Scientist: The target is S-methyl-5'-thioadenosine phosphorylase: MASLPDHFDRPVHIAVIGGTGLTKIDGYTPVAAINPETPWGFPSAPIQILEHNGVPIAFLARHGLHHQLTPHEVPARANIAALRHIGVRTVIAFSAVGSLQEHIRPMDFVIPDQVIDRTKGIRPFTFFEDGIVGHVGFADPFDAKIAAVVKKCATVMTGVGSTLHEGGTVIVMGKETLCLSEGPQFSTRAESNMYRTWGGSVINMSTLPEAKLAREAELAYQVICMATDYDCWHTTEDVDVAMVMKYMEANSVNAKRLVGAVLDELSKQDHSDVVLAKHWAGSVTMAAKYITKPEGRSPEAVKRIEYLFPGFFD

The starting design is a 64-residue minibinder: MDDDDDDDYEEFKEIIKEAMEELEKLDKYFKENKENMSEDEKKEYARILKERAKFLSFMMEFFF

Predicted complex (target, then binder):
């Protein structure tokens, strides 16, 4: 993997971050694999370049090719940095979620517009360090222009009960286990109910710090959430085991249909400004370039930021 | 389509199948013995089935 090239021969503007099965999209053909080393290390897996009708798309398996990365071990800084460095400006992310609301059912997809961060501070969540001070806005953590494209494409989804939900709040859980012998725990029942009182719609473990880092990299970022269960608050409903496999199959079919449709739509020329994230361009300059005086900037930190933004301090 | 480069996806399908078969066995046992269980036993099996179904469903995170 480290012997793979560190770049592709053309800029790649759209990336998908998700699970390993999302590379199997009708019409999309693998054309390269690359493995850039960033100032924050290697990404979770080699970045797969897929192509359809001459348009390259980057794909990154968030948890690794062998699913060996628990959510808090995902090298989110390397992932986002590598994608930006090869030309990515738009990221479509996928994640499984638990539902915190009765009306969001298994097999439903959710496009959140807000997030509440319940991670525990063990995940490196910023590119700004070692003398580089930056403060980006995050009031709207996801990209409404990308969300509108996803909504337009939602008619490709099929199956009983499948519904794309607009709006809502994603609650992201962190893992705090210092003994390092267990995978991440799901919410306690008390926590699940508390999130519901806050107006949470769905819950996952993967969207942060990924979305925060995408904002610091001037990327348009939207997560597509696939509801798989009701977390642990829904105590009055017995599980229908026969339906669990139907939900998983429907989710897998719908995820592939939706990502294919979204990628096809974003590849059209009329979305070029949205895909290039022109509405985010320059936001980090105002947030970070002018705070730390040149004398206070470590050379190593400058080099790291210039990996994301060549000539940032020129 | 070459089958050998897709082995990880097919291997996942086999893992899911085995995990689901274990869940279905437990569900079948519960349904067949439910009338002879106390209310506490019924609650415990329902809890186990719900937890196992959630763990199986969470595997979607790694594959999609």
């Amino acid at each position: 993997m480290a012997s793979l090239p560190d770049h592709f021969d053309r800029p790649v503007h759209i990336a998908v971050i998700g699970g390993t099965g999302l590379t199997k999209i009708d019409g999309y053909t693998p054309v390269a694999a690359i493995n850039p080393e960033t100032p924050w290390g290697f990404p979770s897996a080699p970045i797969q370049i897929l192509e359809h009708n001459g348009v390259p798309i980057a794909f990154l398996a968030r948890h690794g090719l062998h699913h060996q990365l628990t959510p808090h071990e995902v090298p989110a800084r390397a992932n986002i940095a590598a994608l930006r460095h090869i030309g990515v400006r738009t990221v479509i992310a996928f994640s499984a979620v638990g539902s915190l609301q009765e009306h969001i059912r298994p097999m439903d997809f959710v496009i959140p517009d807000q997030v509440i961060d319940r991670t525990k501070g063990i995940r490196p969540f910023t590119f700004f360090e070692d003398g580089i001070v930056g403060h980006v806005g995050f009031a709207d953590p996801f990209d409404a222009k990308i969300a509108a494209v996803v909504k337009k494409c939602a008619t490709v989804m099929t199956g009983v009960g499948s519904t794309l939900h607009e709006g809502g709040t994603v609650i992201v859980m962190g893992k705090e286990t210092l003994c390092l012998s267990e995978g991440p725990q799901f919410s306690t029942r008390a926590e699940s109910n508390m999130y519901r009182t806050w107006g949470g719609s769905v819950i996952n473990m993967s969207t942060l710090p990924e979305a925060k880092l995408a904002r610091e990299a001037e990327l348009a970022y939207q997560v597509i959430c696939m509801a798989t269960d009701y977390d642990c608050w829904h105590t009055t409903e017995d599980v229908d085991v026969a339906m669990v496999m139907k939900y998983m199959e429907a989710n897998s079919v719908n995820a592939k249909r939706l990502v294919g449709a979204v990628l096809d739509e974003l590849s059209k020329q009329d979305h070029s400004d949205v895909v290039l994230a022109k509405h985010w361009a320059g936001s980090v300059t105002m947030a970070a370039k002018y705070i730390t005086k040149p004398e206070g900037r470590s050379p190593e930190a400058v080099k790291r930021i210039e990996y994301l933004f060549p000539g940032f301090f020129d | 389509m070459d089958d050998d480069d897709d082995d990880d996806y097919e291997e996942f399908k086999e893992i899911i199948k085995e995990a689901m078969e274990e869940l279905e066995k437990l569900d079948k046992y519960f349904k067949e013995n439910k009338e002879n269980m106390s209310e506490d036993e019924k609650k415990e099996y329902a809890r186990i089935l719900k937890e196992r179904a959630k763990f199986l469903s969470f595997m979607m995170e790694f594959f999609f």

Where does it sit?

Colleague: Its second helix reaches into a target pocket containing Arg62, His63, Ser95 and Ser206, while its first lies against target Val241, Met245 and Met248. All structures and binding outcomes here are computed from modelled interfaces, not measured.

Scientist: Is the binder worse after L56R and E61K?

Colleague: Yes, it is predicted to bind far worse. Binder Leu56 originally touches target Met248, and binder Glu61 forms a salt bridge with target Arg62 and hydrogen bonds with His63, Ser95 and Ser206. Charge reversal plausibly disrupts this network, but the candidate cannot be placed reliably.

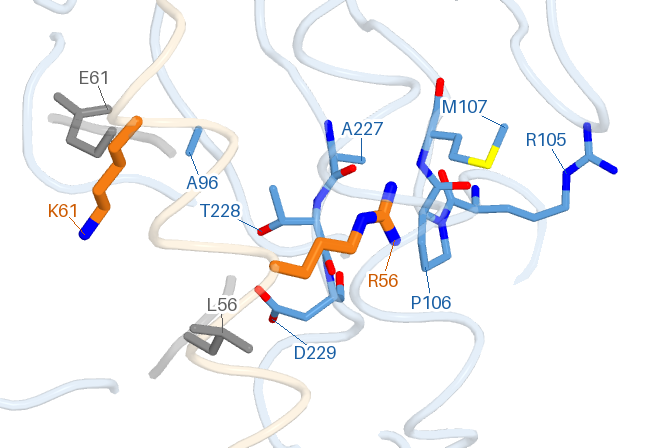
E61K and L56R overlaid on the earlier pose near target Ala96 and Thr228, with old side chains gray, new ones orange and target residues blue. Only one of the repeated predictions is pictured each time, with dashes for its possible hydrogen bonds; the description keeps to bonds found in a majority of the models.

Scientist: Are I16R, L56F and F64L an upgrade?

Colleague: No, a predicted sidegrade. Binder Arg16 largely lets go of target Met248, Phe56 adds target Met245, and Leu64 keeps the backbone bond to target Gly19. Gains and losses may cancel.

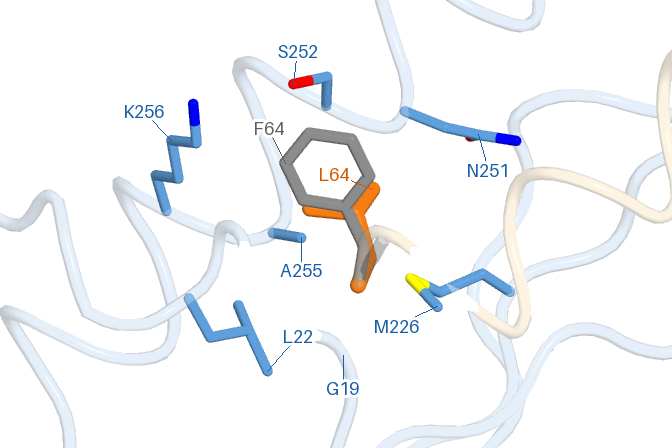
F64L beside target Gly19, Leu22 and Met226.

Scientist: Do K50R and E61Y strengthen the hold?

Colleague: No, predicted binding weakens. Binder Arg50 switches backbone partners, while Tyr61 rests against target His63 without the salt bridge. A neutral ring probably cannot replace the carboxylate.

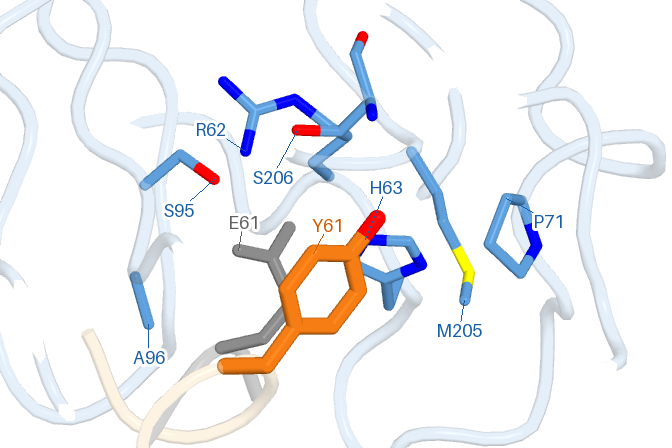
E61Y among target Arg62, His63 and Ser206.

Scientist: Do K54Y and E61G reduce affinity?

Colleague: Yes, computed affinity falls. Binder Tyr54 loses lysine's salt bridge to target Asp231, and Gly61 has no side chain for the polar pocket. Either loss could matter.

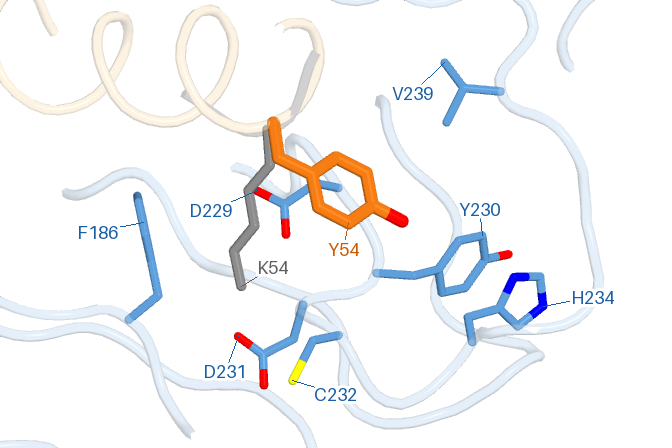
K54Y near target Asp229, Asp231 and Val239.

Scientist: Is the candidate with D6N, L23K and F62H stronger or weaker?

Colleague: Much weaker, by prediction. The original residues pair with target Lys24, cover Val241, and lean on His63 and His67, respectively. No dependable pose emerges, so contacts cannot identify the cause.

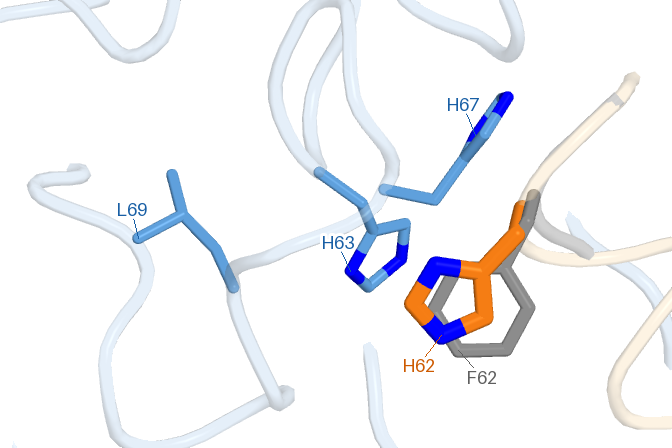
F62H near target His63, His67 and Leu69.

Scientist: How do E24F, M60F and F63T alter the interaction?

Colleague: Its modelled strength is about unchanged. Binder Phe24 settles on target Val241, and Phe60 keeps methionine's partners while adding target Met226. Binder Thr63 loses target His67 but retains the backbone bond to Gly21, which needs no ring.

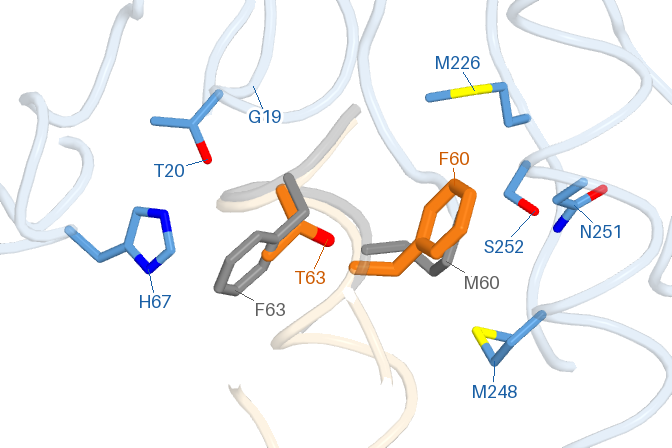
M60F and F63T near target His67, Met226 and Met248.

Scientist: Is binding worse after D27Y, F55L and E61L?

Colleague: Yes, it is expected to be worse. Binder Tyr27 gains a hydrogen bond to target Asp240, and Leu55 still meets target Phe186. Binder Leu61, however, cannot make glutamate's polar bonds, the likeliest cost.

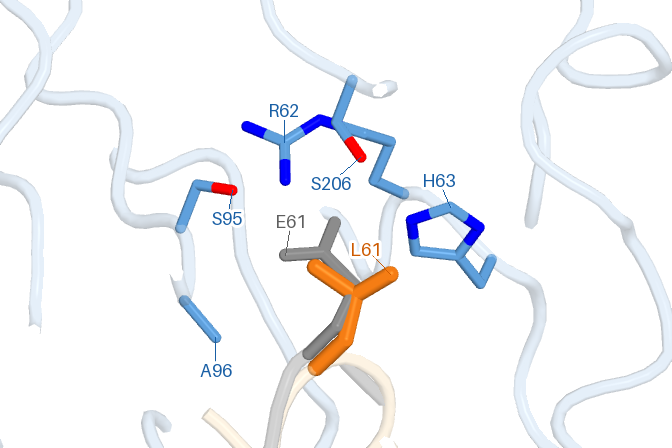
E61L among target Arg62, His63 and Ser95.

Scientist: Would M20K, L49H and F62L be an upgrade?

Colleague: No, a predicted downgrade. Binder Lys20 and Leu62 keep the old contacts, and His49 fits closer to target Val239 and Val241. The cost may be indirect, since binder Phe55 and Phe58 both lose target Phe186.

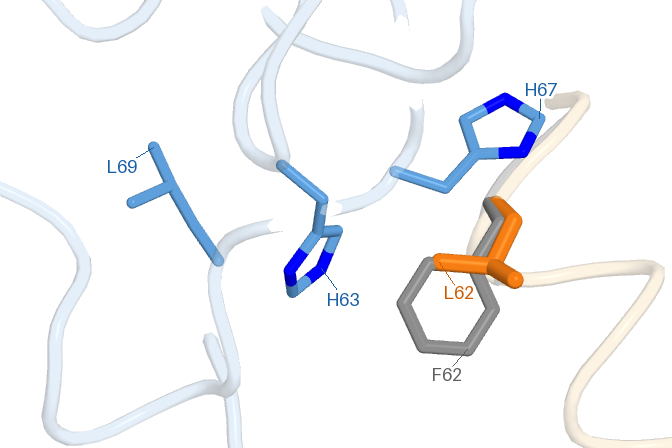
F62L beside target His63 and His67.

Scientist: Do I16V and E61A tighten the hold?

Colleague: No, modelled binding weakens sharply. Binder Val16 no longer reaches target Met248, and Ala61 only grazes the pocket. Losing glutamate's network again looks costly, though neither edit is isolated.

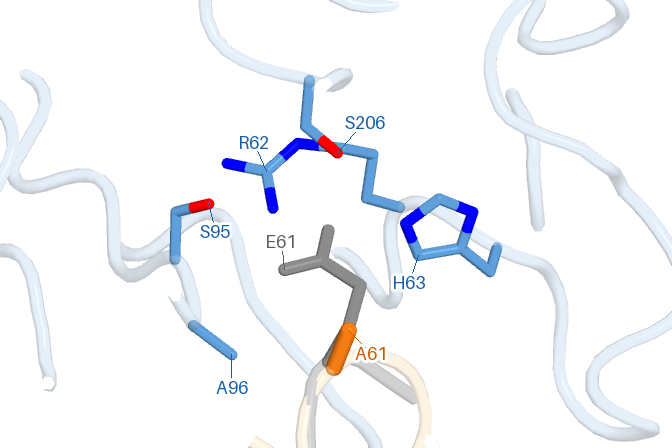
E61A near target Arg62, His63 and Ala96.

Scientist: Do L23N and A53K lower affinity?

Colleague: Yes, predicted affinity drops greatly. Binder Asn23 still touches target Val241, and Lys53 presses on target Val239 and Val244, which alanine hardly reaches. Burying polar groups against valines probably sheds water without compensating bonds.

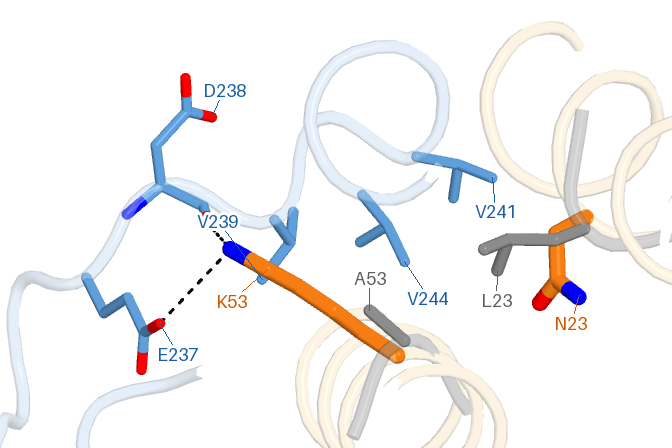
A53K and L23N by target Val239, Val241 and Val244.

Scientist: Is D6E with L23R stronger or weaker than the working design?

Colleague: Far weaker in the predictions. Binder Glu6 loses aspartate's salt bridge to target Lys24. Binder Arg23 bonds to the backbone of target Val239 but brings charge beside Val241, a likely mismatch. The working design is still the starting sequence.

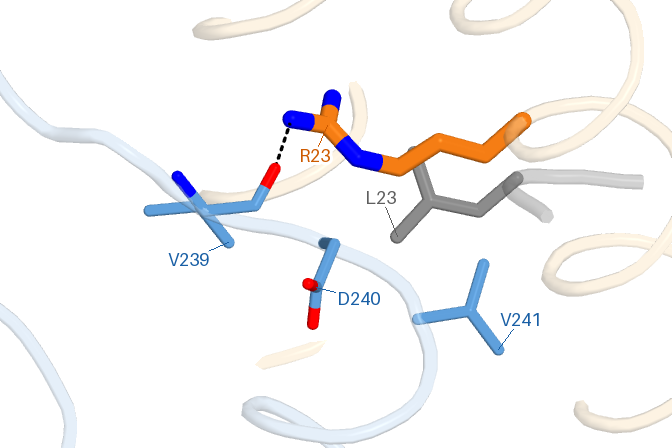
L23R beside target Val239, Asp240 and Val241.

Scientist: What do D5Y, I16Y and F64I do to the interaction?

Colleague: They enhance predicted binding, and this becomes the working design. Binder Asp5 has no stable partner, whereas Tyr5 nestles among target Thr20, Thr23, Gln48, Leu60 and Leu65, hydrogen-bonding to the backbones of Pro46, Phe59 and Ala61. Binder Tyr16 adds target Met245, and Ile64 trades target Lys256 for Phe94. The new anchor looks most important, but the edits share the credit.

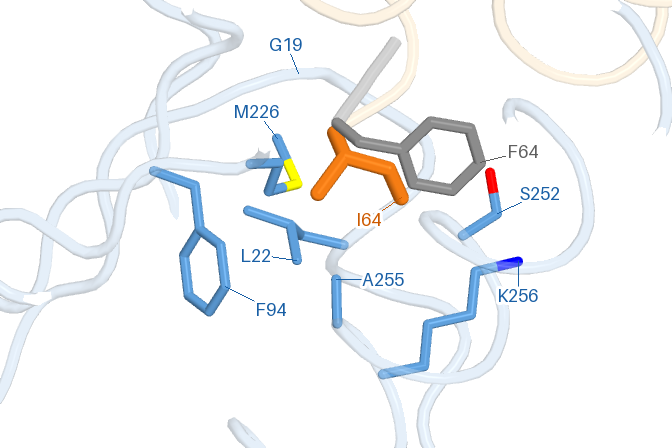
F64I among target Leu22, Phe94 and Met226.

Scientist: Is that design a worse binder after M1R, L49M and F63Y?

Colleague: Yes, computed binding is worse. Binder Met49 sits closer to target Val239, but Arg1 abandons target Pro30 and Val31, and Tyr63 loses target Met248. Reduced nonpolar contact may explain it.

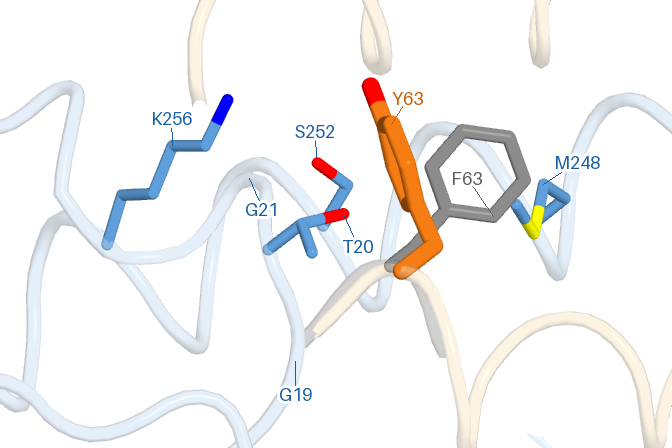
F63Y near target Gly21 and Met248.

Scientist: Is F58L with F62D an upgrade?

Colleague: No, a large predicted downgrade. Binder Leu58 keeps target Phe186 but loses Met205. Binder Asp62 hydrogen-bonds to target His67 yet gives up His63 and the backbone bond to Thr20. The rings probably fill this region better.

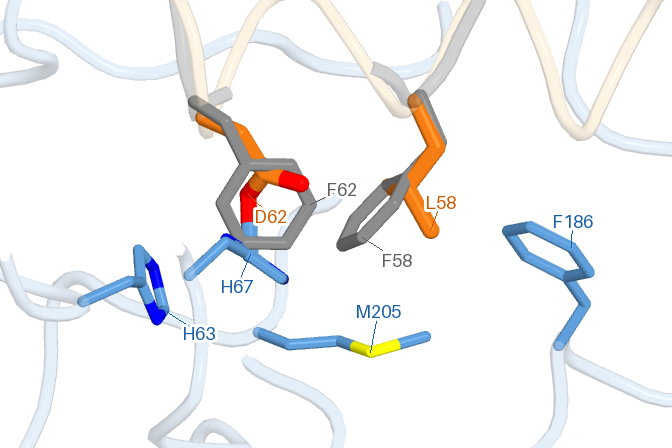
F62D and F58L near target His63, His67, Phe186 and Met205.

Scientist: Do M60Q and F62Y strengthen binding?

Colleague: No, predicted binding stays roughly level, so neither is kept. Binder Gln60 exchanges some packing for a hydrogen bond to target Asn251, while Tyr62 preserves the ring contacts with target His63 and His67.

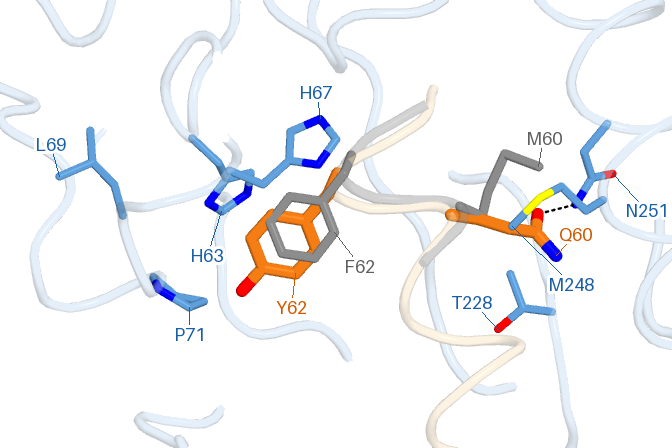
M60Q and F62Y near target His63, His67 and Asn251.

Scientist: Do D4L and M20Y reduce affinity?

Colleague: No, expected affinity rises, and both join the working design. Binder Leu4 shifts from target Leu65 to Pro46, and its backbone bonds to target Gln48. Binder Tyr20 keeps target Val241 and Met245, adding a hydrogen bond to Val241's backbone. Either may help by combining nonpolar contact with a polar bond.

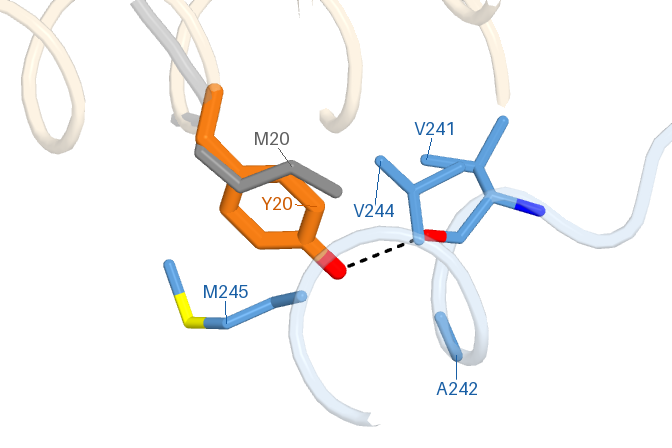
M20Y beside target Val241, Val244 and Met245.

Scientist: Is the candidate with F12R, Y20F and E61V stronger or weaker?

Colleague: Much weaker, as modelled. Binder Arg12 loses target His67, and Phe20 lacks the hydroxyl for bonding to target Val241. Binder Val61 touches target Ala96, Met226 and Thr228 instead of making the polar network. All three could contribute.

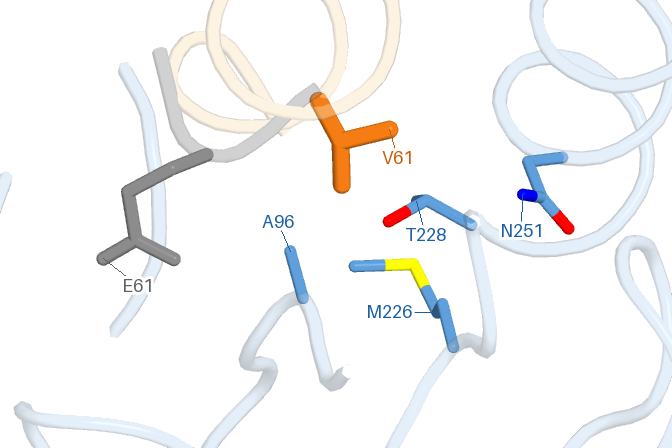
E61V near target Ala96, Met226 and Thr228, with the old binder overlaid on the new pose.

Scientist: Which design comes out best?

Colleague: The one carrying D4L, D5Y, I16Y, M20Y and F64I: MDDLYDDDYEEFKEIYKEAYEELEKLDKYFKENKENMSEDEKKEYARILKERAKFLSFMMEFFI

Its interface is confidently modelled, and it is predicted to bind far better than the start.

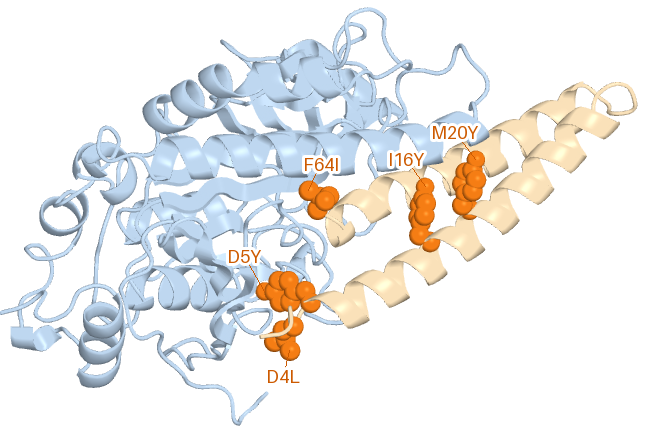
The final complex, with the target pale blue, the binder pale orange and changed side chains as orange spheres.

Scientist: So what does this target want from a binder?

Colleague: The predictions favor glutamate at binder position 61, facing target Arg62, His63, Ser95 and Ser206; every candidate replacing it fares worse. Nearby, they favor aromatic rings at binder positions 58 and 62, with Lys54 pairing with target Asp231. Binder positions 60 and 64 seem more tolerant, although only hydrophobic residues appear at 64.

Toward the binder's other end, they favor leucine at 4 and tyrosines at 5, 16 and 20, with those at 5 and 20 both packing and bonding to target backbone. Because edits come in groups, these preferences are inferences. The predictions argue against polar or charged residues at binder position 23, where leucine covers target Val241, against stripping the rings from binder positions 58 and 62, and above all against giving up binder Glu61.